# Side-chain replacements in a minibinder against a FeoA-like protein

The target is the ferrous iron transporter FeoA-like domain-containing protein.

Target sequence: MSALQPSRSYRITGYSPAISNGYRQRLFSMGLLPGAALRVVRIAPLGDPIQVETRQTSLALRRKDLALLTLVPLD

Starting binder sequence: MKIIVMTVEEAKELVKKLVEEGKKEGDRLEKIVLIPKPDGIYPVKNVTADEAMDTLDKSDEVWLAIVFPKSGLEHWIYLKNGIVTVYIYRSQ

Computed backbone of the complex, before any changes:
């Protein structure tokens, strides 16, 4: 996963094989699923938390939580 | 980036001041964003100044971000165990 940058958008293409089924379902229920786009809105000064935005919701999560998603940049 | 350590009461006064400055300068205060503590995944909430100050009174750990979208100025207010650290920088 490339360095995340504020104001950039990404498409979620999958989940890491290391993810537990329970955590995958939590991400899915919050709109973090393959096919969805997310935008990095802002990153806290110490690198965590990271605010991301999907079509329907805005979330705060840790950088290591985003690492459980496979992301490709949107142009 | 400027870093200031302060009390909860000083942080509440800072929140009031920033809302007032945004109104005066025409730099539209975009949002006071309540970001939950960093150990999980949480919905981010847009809150009023009063809600932000109440959260500072009631929380053990929380991040707030106060953003001025015209200037790009951001105040990140981190509360942990009664101690507030404010990080001030311009996102551009």
């Amino acid at each position: 996963m490339s360095a995340l940058q504020p104001s950039r958008s990404y498409r979620i293409t999958g989940y890491s094989p290391a993810i537990s089924n329970g955590y995958r379902q939590r991400l899915f229920s919050m709109g973090l699923l393959p096919g969805a786009a997310l935008r990095v809105v802002r990153i806290a000064p110490l690198g965590d938390p990271i605010q991301v935005e999907t079509r329907q919701t805005s979330l705060a999560l840790r950088r290591k939580d985003l690492a459980l998603l496979t992301l490709v940049p949107l142009d | 980036m400027k870093i200031i350590v302060m009390t909860v009461e000083e942080a509440k006064e800072l929140v009031k001041k920033l809302v007032e400055e945004g109104k005066k300068e025409g730099d539209r205060l975009e949002k006071i964003v309540l970001i939950p503590k960093p150990d999980g995944i949480y919905p981010v909430k847009n809150v009023t100044a009063d809600e932000a100050m109440d959260t500072l009174d009631k929380s053990d750990e929380v991040w707030l971000a106060i953003v001025f979208p015209k200037s790009g100025l951001e105040h990140w207010i981190y509360l942990k165990n009664g101690i507030v650290t404010v990080y001030i920088y311009r996102s551009q």

All structures and effects described here come from computation, and none has been measured in an experiment.

## E30W

Replacing Glu30 in the binder's second strand with tryptophan leaves computed binding about the same. The glutamate only grazes target Arg42 and the tryptophan only grazes target Gln51, while binder Ile41 loses contact with target Asp65. The larger side chain appears to find little to pack against, and the starting design remains the current lead.

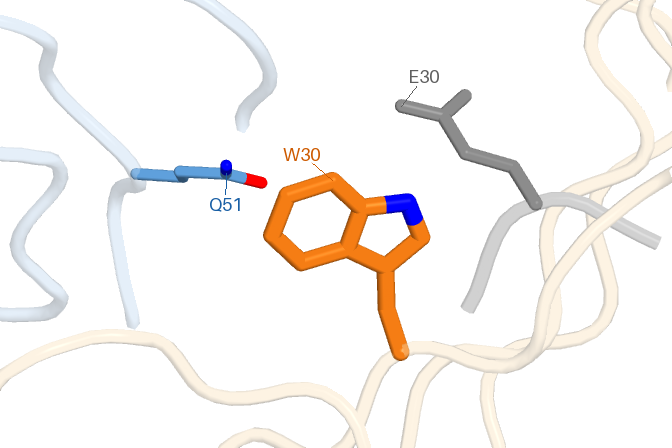
E30W near target Gln51, with the old binder laid onto the new pose, the old side chain in gray, the new one in orange and target residues in blue. These views use one predicted model apiece and draw its polar contacts as dashes; the discussion ignores those that don't recur across predictions.

## Y42L

With Y42L, in the third strand, computed binding goes down. Tyrosine and leucine both make a main-chain hydrogen bond with target Ala60, so the contacts do not explain the decline. Tyr42 is retained.

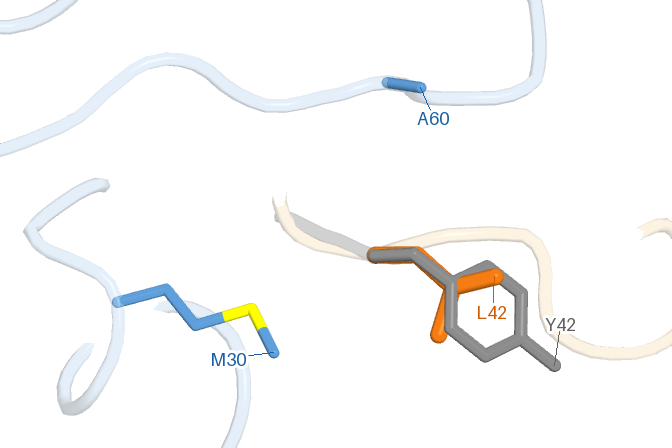
Y42L with target Met30 and Ala60.

## A65E, E74Q and W76Y

This design combines A65E in the fourth strand with E74Q and W76Y in the fifth, and computed binding goes down. In the current lead, binder Trp76 lies against target Arg42, Ile43, Ala44 and Pro45, binder Glu74 brushes that arginine, and binder Ala65 makes no consistent contact. The variant cannot be placed reliably on the target. A smaller ring at 76 or a new charge at 65 could be responsible, but the effects cannot be separated, and none of the replacements is kept.

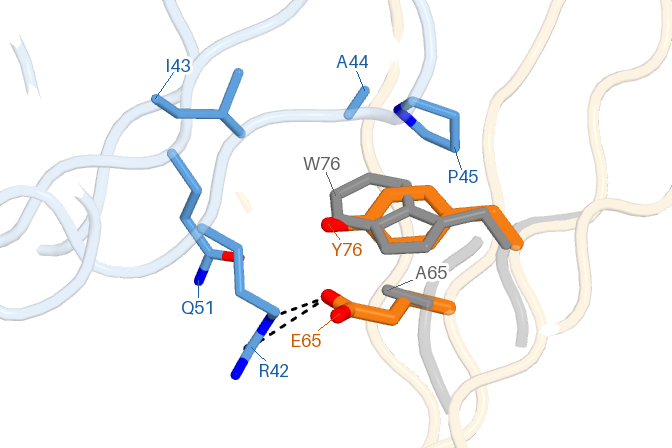
W76Y and A65E with target Arg42, Ile43, Ala44, Pro45 and Gln51.

## I41A

Computed binding holds roughly steady when Ile41 in the binder's third strand becomes alanine. The isoleucine contacts target Tyr23, Leu27, Met30, Leu61 and Asp65, and its backbone hydrogen-bonds to target Arg26. Alanine only skims this largely hydrophobic patch. A new hydrogen bond from the backbone of binder Asp39 to target Tyr23 may offset the lost packing. The current lead keeps Ile41.

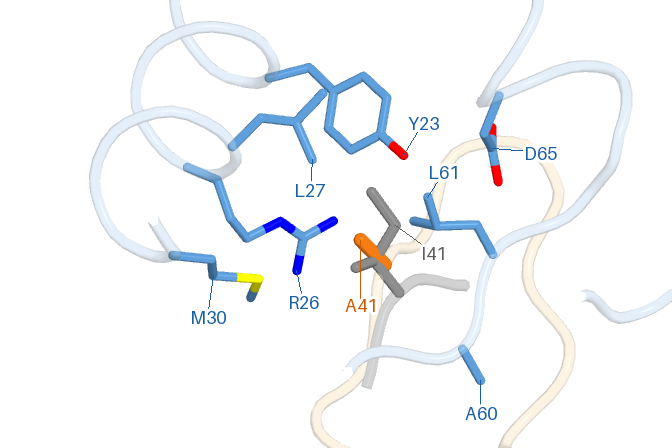
I41A with target Tyr23, Arg26, Leu27, Met30, Ala60, Leu61 and Asp65.

## V44A

V44A, further along the third strand, makes little difference to computed binding. Alanine gives up the valine's contact with target Ala60 but still meets target Gln51, Ser58 and Leu59 and preserves the main-chain hydrogen bond to Ser58. A small side chain seems sufficient where the two backbones pair. The replacement is not carried forward.

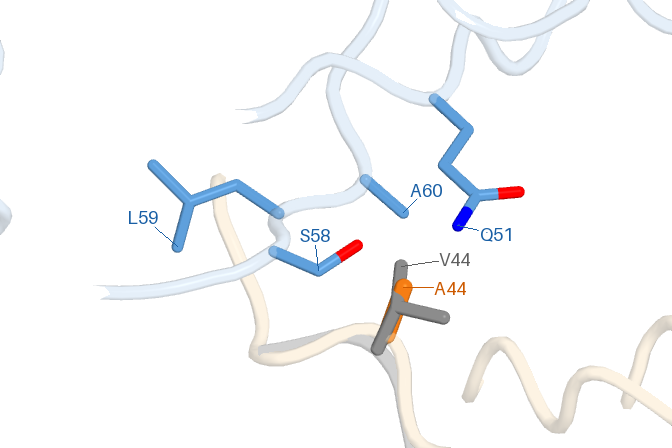
V44A with target Gln51, Ser58, Leu59 and Ala60.

## I32T

When Ile32 in the binder's second strand becomes threonine, computed binding goes up sharply. The isoleucine has no consistent target contact, and the threonine only brushes target Arg42 and Gln51. More changes elsewhere: binder Leu34, Ile41 and Tyr42 gain packing against target Ala60, Arg26 and Pro49, respectively. Binder Met1 leaves target Pro45, and binder Ile41 leaves target Leu27 and Asp65.

Threonine keeps the β-branching that suits a strand but is smaller and more polar, which may let the sheet settle better beside these polar target residues. This design becomes the current lead.

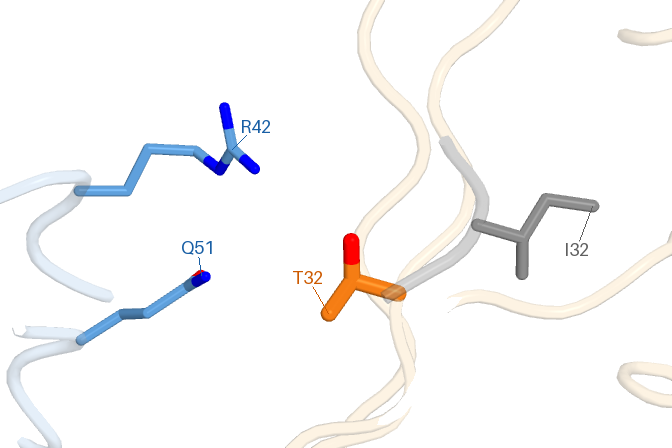
I32T with target Arg42 and Gln51.

## Y87V

Y87V, in the sixth strand, sends computed binding far down. Valine still touches target Pro45, as the tyrosine does, but binder Trp63 loses that proline and binder Trp76 loses target Ile43. The tyrosine ring may help hold the two tryptophans against the target, and it stays in the current lead.

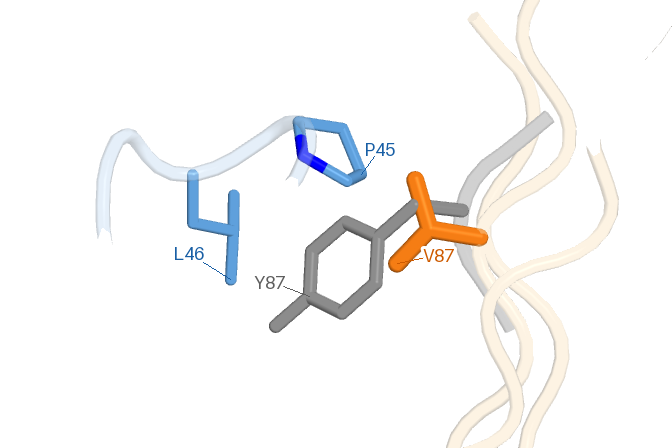
Y87V with target Pro45 and Leu46.

## I41W, Y42E and W63I

With I41W and Y42E in the third strand and W63I in the fourth, computed binding goes down steeply. In the current lead, binder Ile41 contacts target Tyr23, Arg26, Met30 and Leu61. Binder Tyr42 meets target Pro49, Ala60 and Arg62, and binder Trp63 covers target Pro45 and Pro49. No dependable arrangement is predicted for the variant. Adding bulk at one site while removing aromatic rings from two others plausibly spoils the fit, although no single replacement can be blamed. All three are discarded.

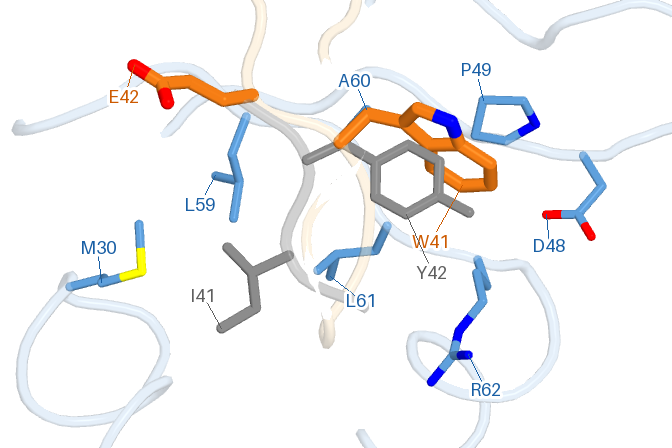
I41W and Y42E, with the variant laid onto the earlier design's pose, beside target Met30, Asp48, Pro49 and Leu59 to Arg62.

## W76F

Computed binding goes down markedly when phenylalanine replaces Trp76 in the binder's fifth strand. The smaller ring keeps target Arg42, Ala44 and Pro45 but no longer reaches Ile43. Binder Tyr89 also loses its hydrogen bond to the backbone of target Ile43, and binder Val67 parts from target Arg42. A new salt bridge from binder Glu74 to that arginine apparently does not compensate. The broad indole seems better suited to spanning this stretch, and Trp76 is retained.

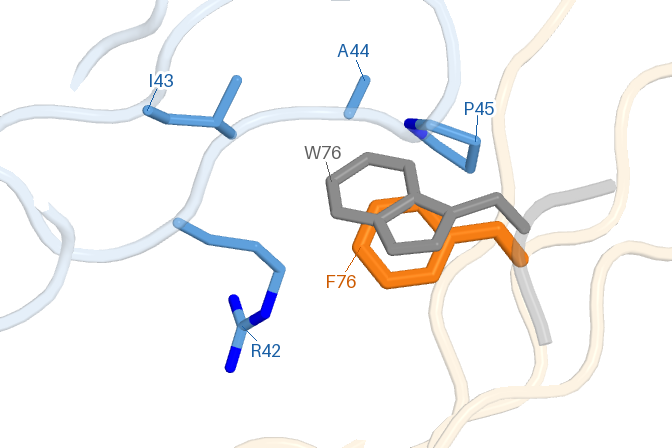
W76F with target Arg42, Ile43, Ala44 and Pro45.

## G40W

Placing tryptophan at Gly40 in the binder's third strand brings computed binding down by a wide margin. The glycine lightly touches target Tyr23, Ala60, Leu61, Arg62 and Asp65, whereas the tryptophan rests on target Arg26. Binder Ile41 loses that arginine, and binder Tyr42 loses its packing against target Pro49 and Ala60. The backbone of binder Pro38 gains a hydrogen bond to target Arg62 and binder Tyr87 reaches target Leu46, but the added bulk probably displaces more useful contacts. Gly40 stays.

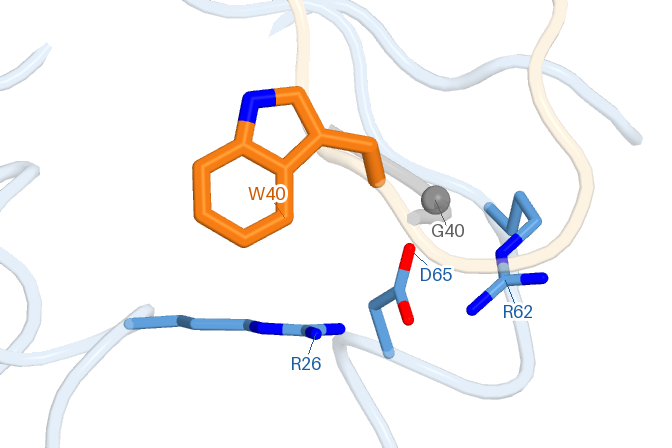
G40W with target Arg26, Arg62 and Asp65.

## Y87I

With Y87I in the sixth strand, computed binding goes down. Isoleucine keeps target Pro45 and adds Leu46, yet binder Trp76 loses target Ile43, just as it does with valine at 87. This shared loss suggests that a branched aliphatic side chain supports the surrounding packing less well than the ring. The design is set aside.

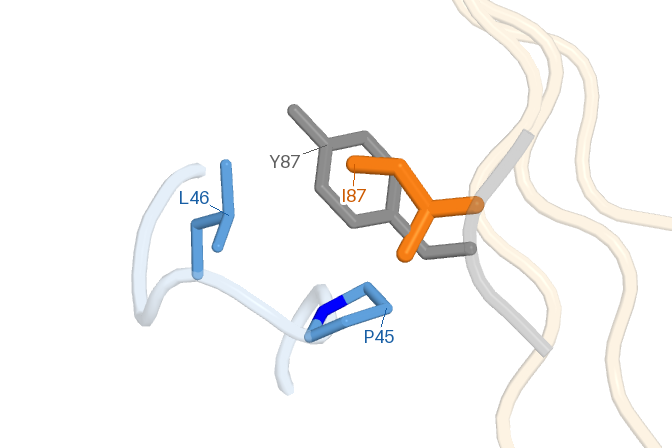
Y87I with target Pro45 and Leu46.

## Y89M

Computed binding goes up with Y89M, also in the sixth strand. The tyrosine's hydrogen bond to the backbone of target Ile43 gives way to methionine packing against target Pro45, and binder Gln92 gains contact with target Pro6. A flexible nonpolar side chain may fit the proline ring well enough to outweigh the lost bond. This design is the new current lead.

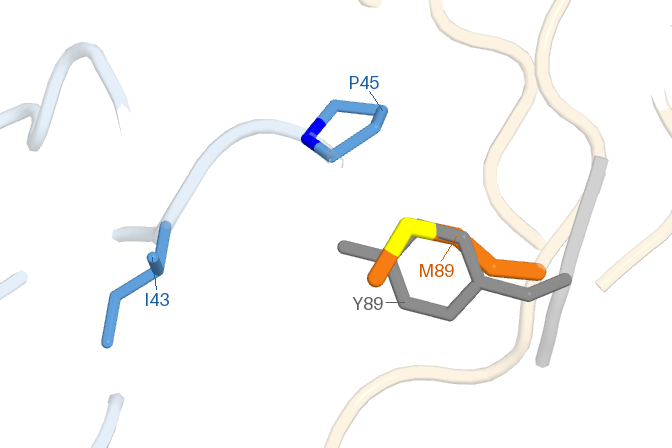
Y89M with target Ile43 and Pro45.

## P38A, I41L and Y42F

Combining the loop replacement P38A with I41L and Y42F in the third strand takes computed binding down. Binder Ala38 grazes target Arg62 as the proline does, binder Leu41 keeps the isoleucine's partners and adds target Leu59, and binder Phe42 reproduces the tyrosine's contacts. The backbone of binder Asp39 also gains a hydrogen bond to target Tyr23. These contacts offer no clear reason for the decline, and the replacements are not adopted.

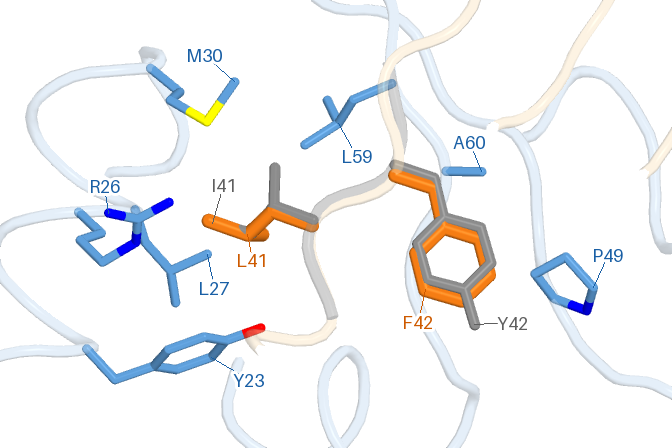
I41L and Y42F with target Tyr23, Arg26, Leu27, Met30, Pro49, Leu59 and Ala60.

## V67I

V67I, in the fourth strand, leaves computed binding essentially unchanged. Both side chains lie against target Arg42, and the extra carbon finds no new partner. The current lead keeps valine.

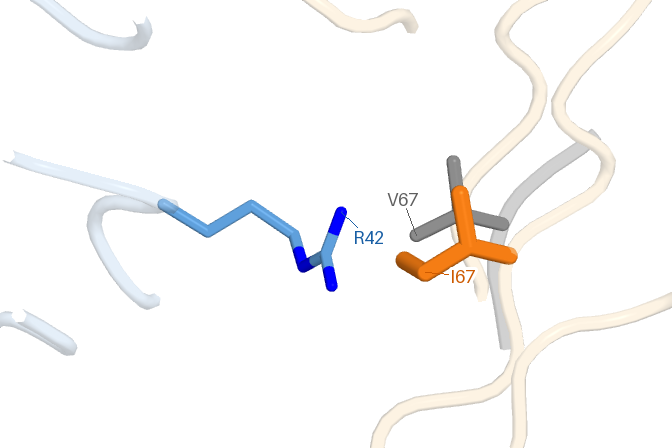
V67I with target Arg42.

## E30Y, I41Y and Y42I

When E30Y in the second strand joins I41Y and Y42I in the third, computed binding goes down substantially. In the current lead, binder Glu30 forms a salt bridge with target Arg42, while binder Ile41 and Tyr42 cover the target surface around Met30, Pro49 and Ala60. The variant's position on the target is uncertain, so its contacts cannot be compared. Reshaping adjacent third-strand residues may disturb the fit, but the individual effects are unknown. The current lead is unchanged.

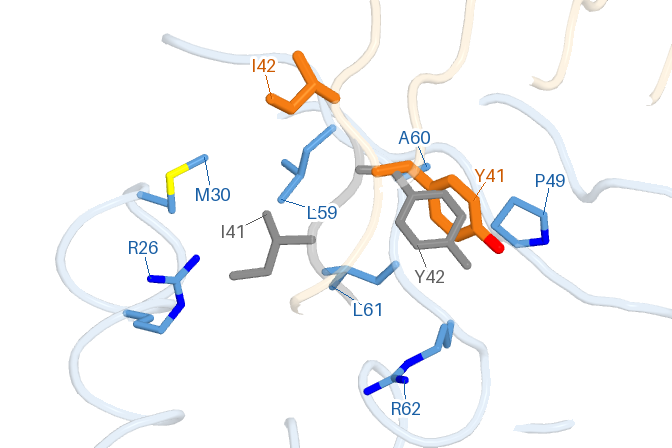
I41Y and Y42I, with the variant laid onto the earlier design's pose, beside target Arg26, Met30, Pro49 and Leu59 to Arg62.

## E30G

Computed binding stays about level with E30G in the second strand. Glycine removes the salt bridge to target Arg42 and makes no lasting contact of its own, and binder Asp39 loses its packing against target Arg26. As with tryptophan here, the result suggests that the glutamate contributes little. The replacement is not kept.

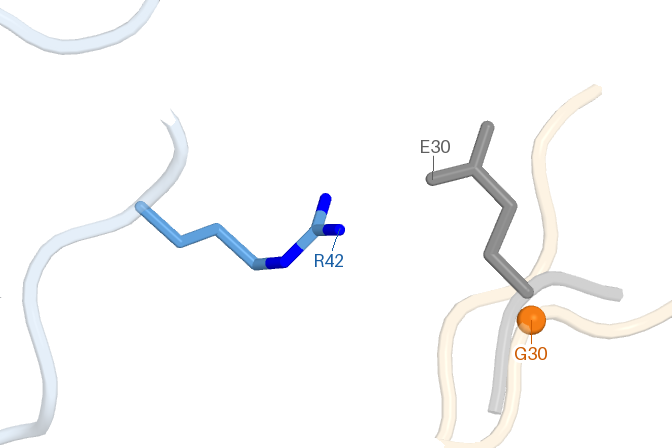
E30G with target Arg42.

## I4K, K31F and P43K

With I4K, K31F and P43K, in the first, second and third strands respectively, computed binding goes up. None of these positions contacts the target consistently before or after. Elsewhere, binder Ile41 gains target Leu59, binder Glu30 loses its salt bridge to target Arg42, and binder Tyr42 loses target Arg62. The benefit is presumably indirect, perhaps through the shape of the sheet, and cannot be assigned to one replacement. All three pass into the current lead.

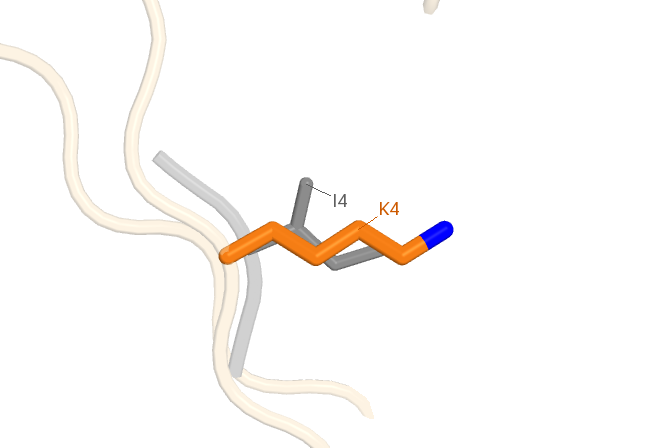
I4K, with no target residue close enough to be drawn.

## Y42D

Aspartate in place of Tyr42 in the binder's third strand makes computed binding go down. Packing and the main-chain hydrogen bond with target Ala60 persist, but contact with target Pro49 is lost. A short, charged side chain is probably a poor substitute for a ring beside proline. Leucine also preserves the hydrogen bond and fares worse, suggesting that backbone pairing alone is insufficient. Tyr42 is retained.

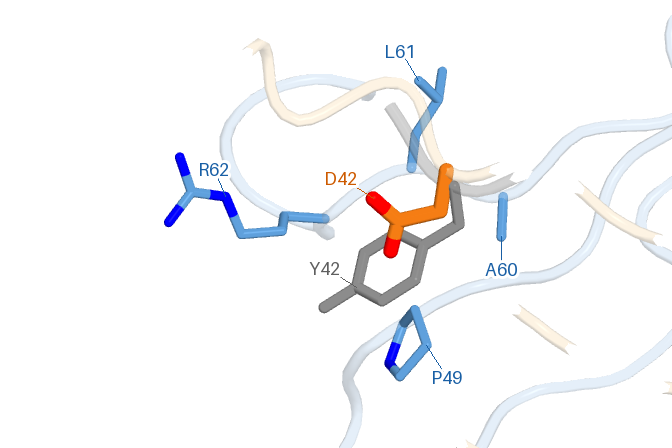
Y42D with target Pro49, Ala60, Leu61 and Arg62.

## The design carrying I4K, K31F, I32T, P43K and Y89M

The best design overall carries these five replacements. Its computed binding is far above that of the starting design, and its interface is predicted with confidence.

Final binder sequence: MKIKVMTVEEAKELVKKLVEEGKKEGDRLEFTVLIPKPDGIYKVKNVTADEAMDTLDKSDEVWLAIVFPKSGLEHWIYLKNGIVTVYIMRSQ

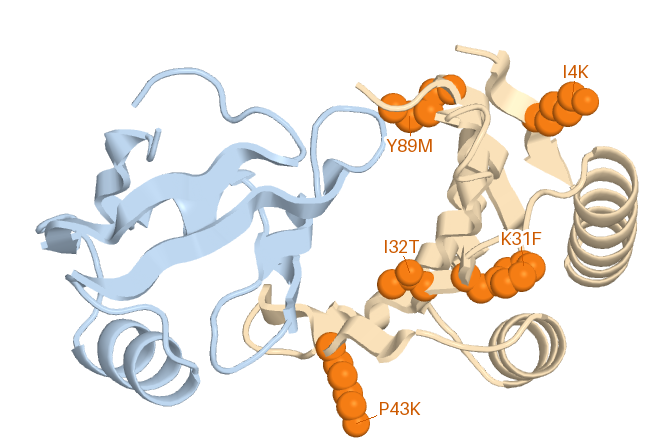
The whole final complex, with the target in pale blue, the binder in pale orange and side chains that differ from the start as orange spheres.

## What the target wants from a binder

The predictions favor broad aromatic and nonpolar coverage of the target segment from Arg42 to Pro49. Binder Trp63, Trp76, Tyr87 and Met89 converge on target Pro45, while valine or isoleucine at binder position 67 meets target Arg42. Tryptophan is preferred to phenylalanine at 76, tyrosine to valine or isoleucine at 87, and methionine to tyrosine at 89.

They also favor pairing the binder's third strand with the target strand from Ser58 to Leu61. Binder Tyr42 supplies a main-chain hydrogen bond to target Ala60 and packing against target Pro49, and binder Leu34 also meets that alanine. Binder Ile41 and Val44 add nonpolar contacts, although each tolerates alanine in the starting design. Nearby, binder Asp39 forms a salt bridge with target Arg26, whose contribution is untested. At the edge of the interface, threonine is strongly preferred to isoleucine at binder position 32, whereas a salt bridge from position 30 appears dispensable.

On the binder, the predictions argue against a bulky residue in place of Gly40, leucine or aspartate at 42, and smaller side chains at 76 and 87. They also disfavor every tested combination that replaces Ile41 and Tyr42 together.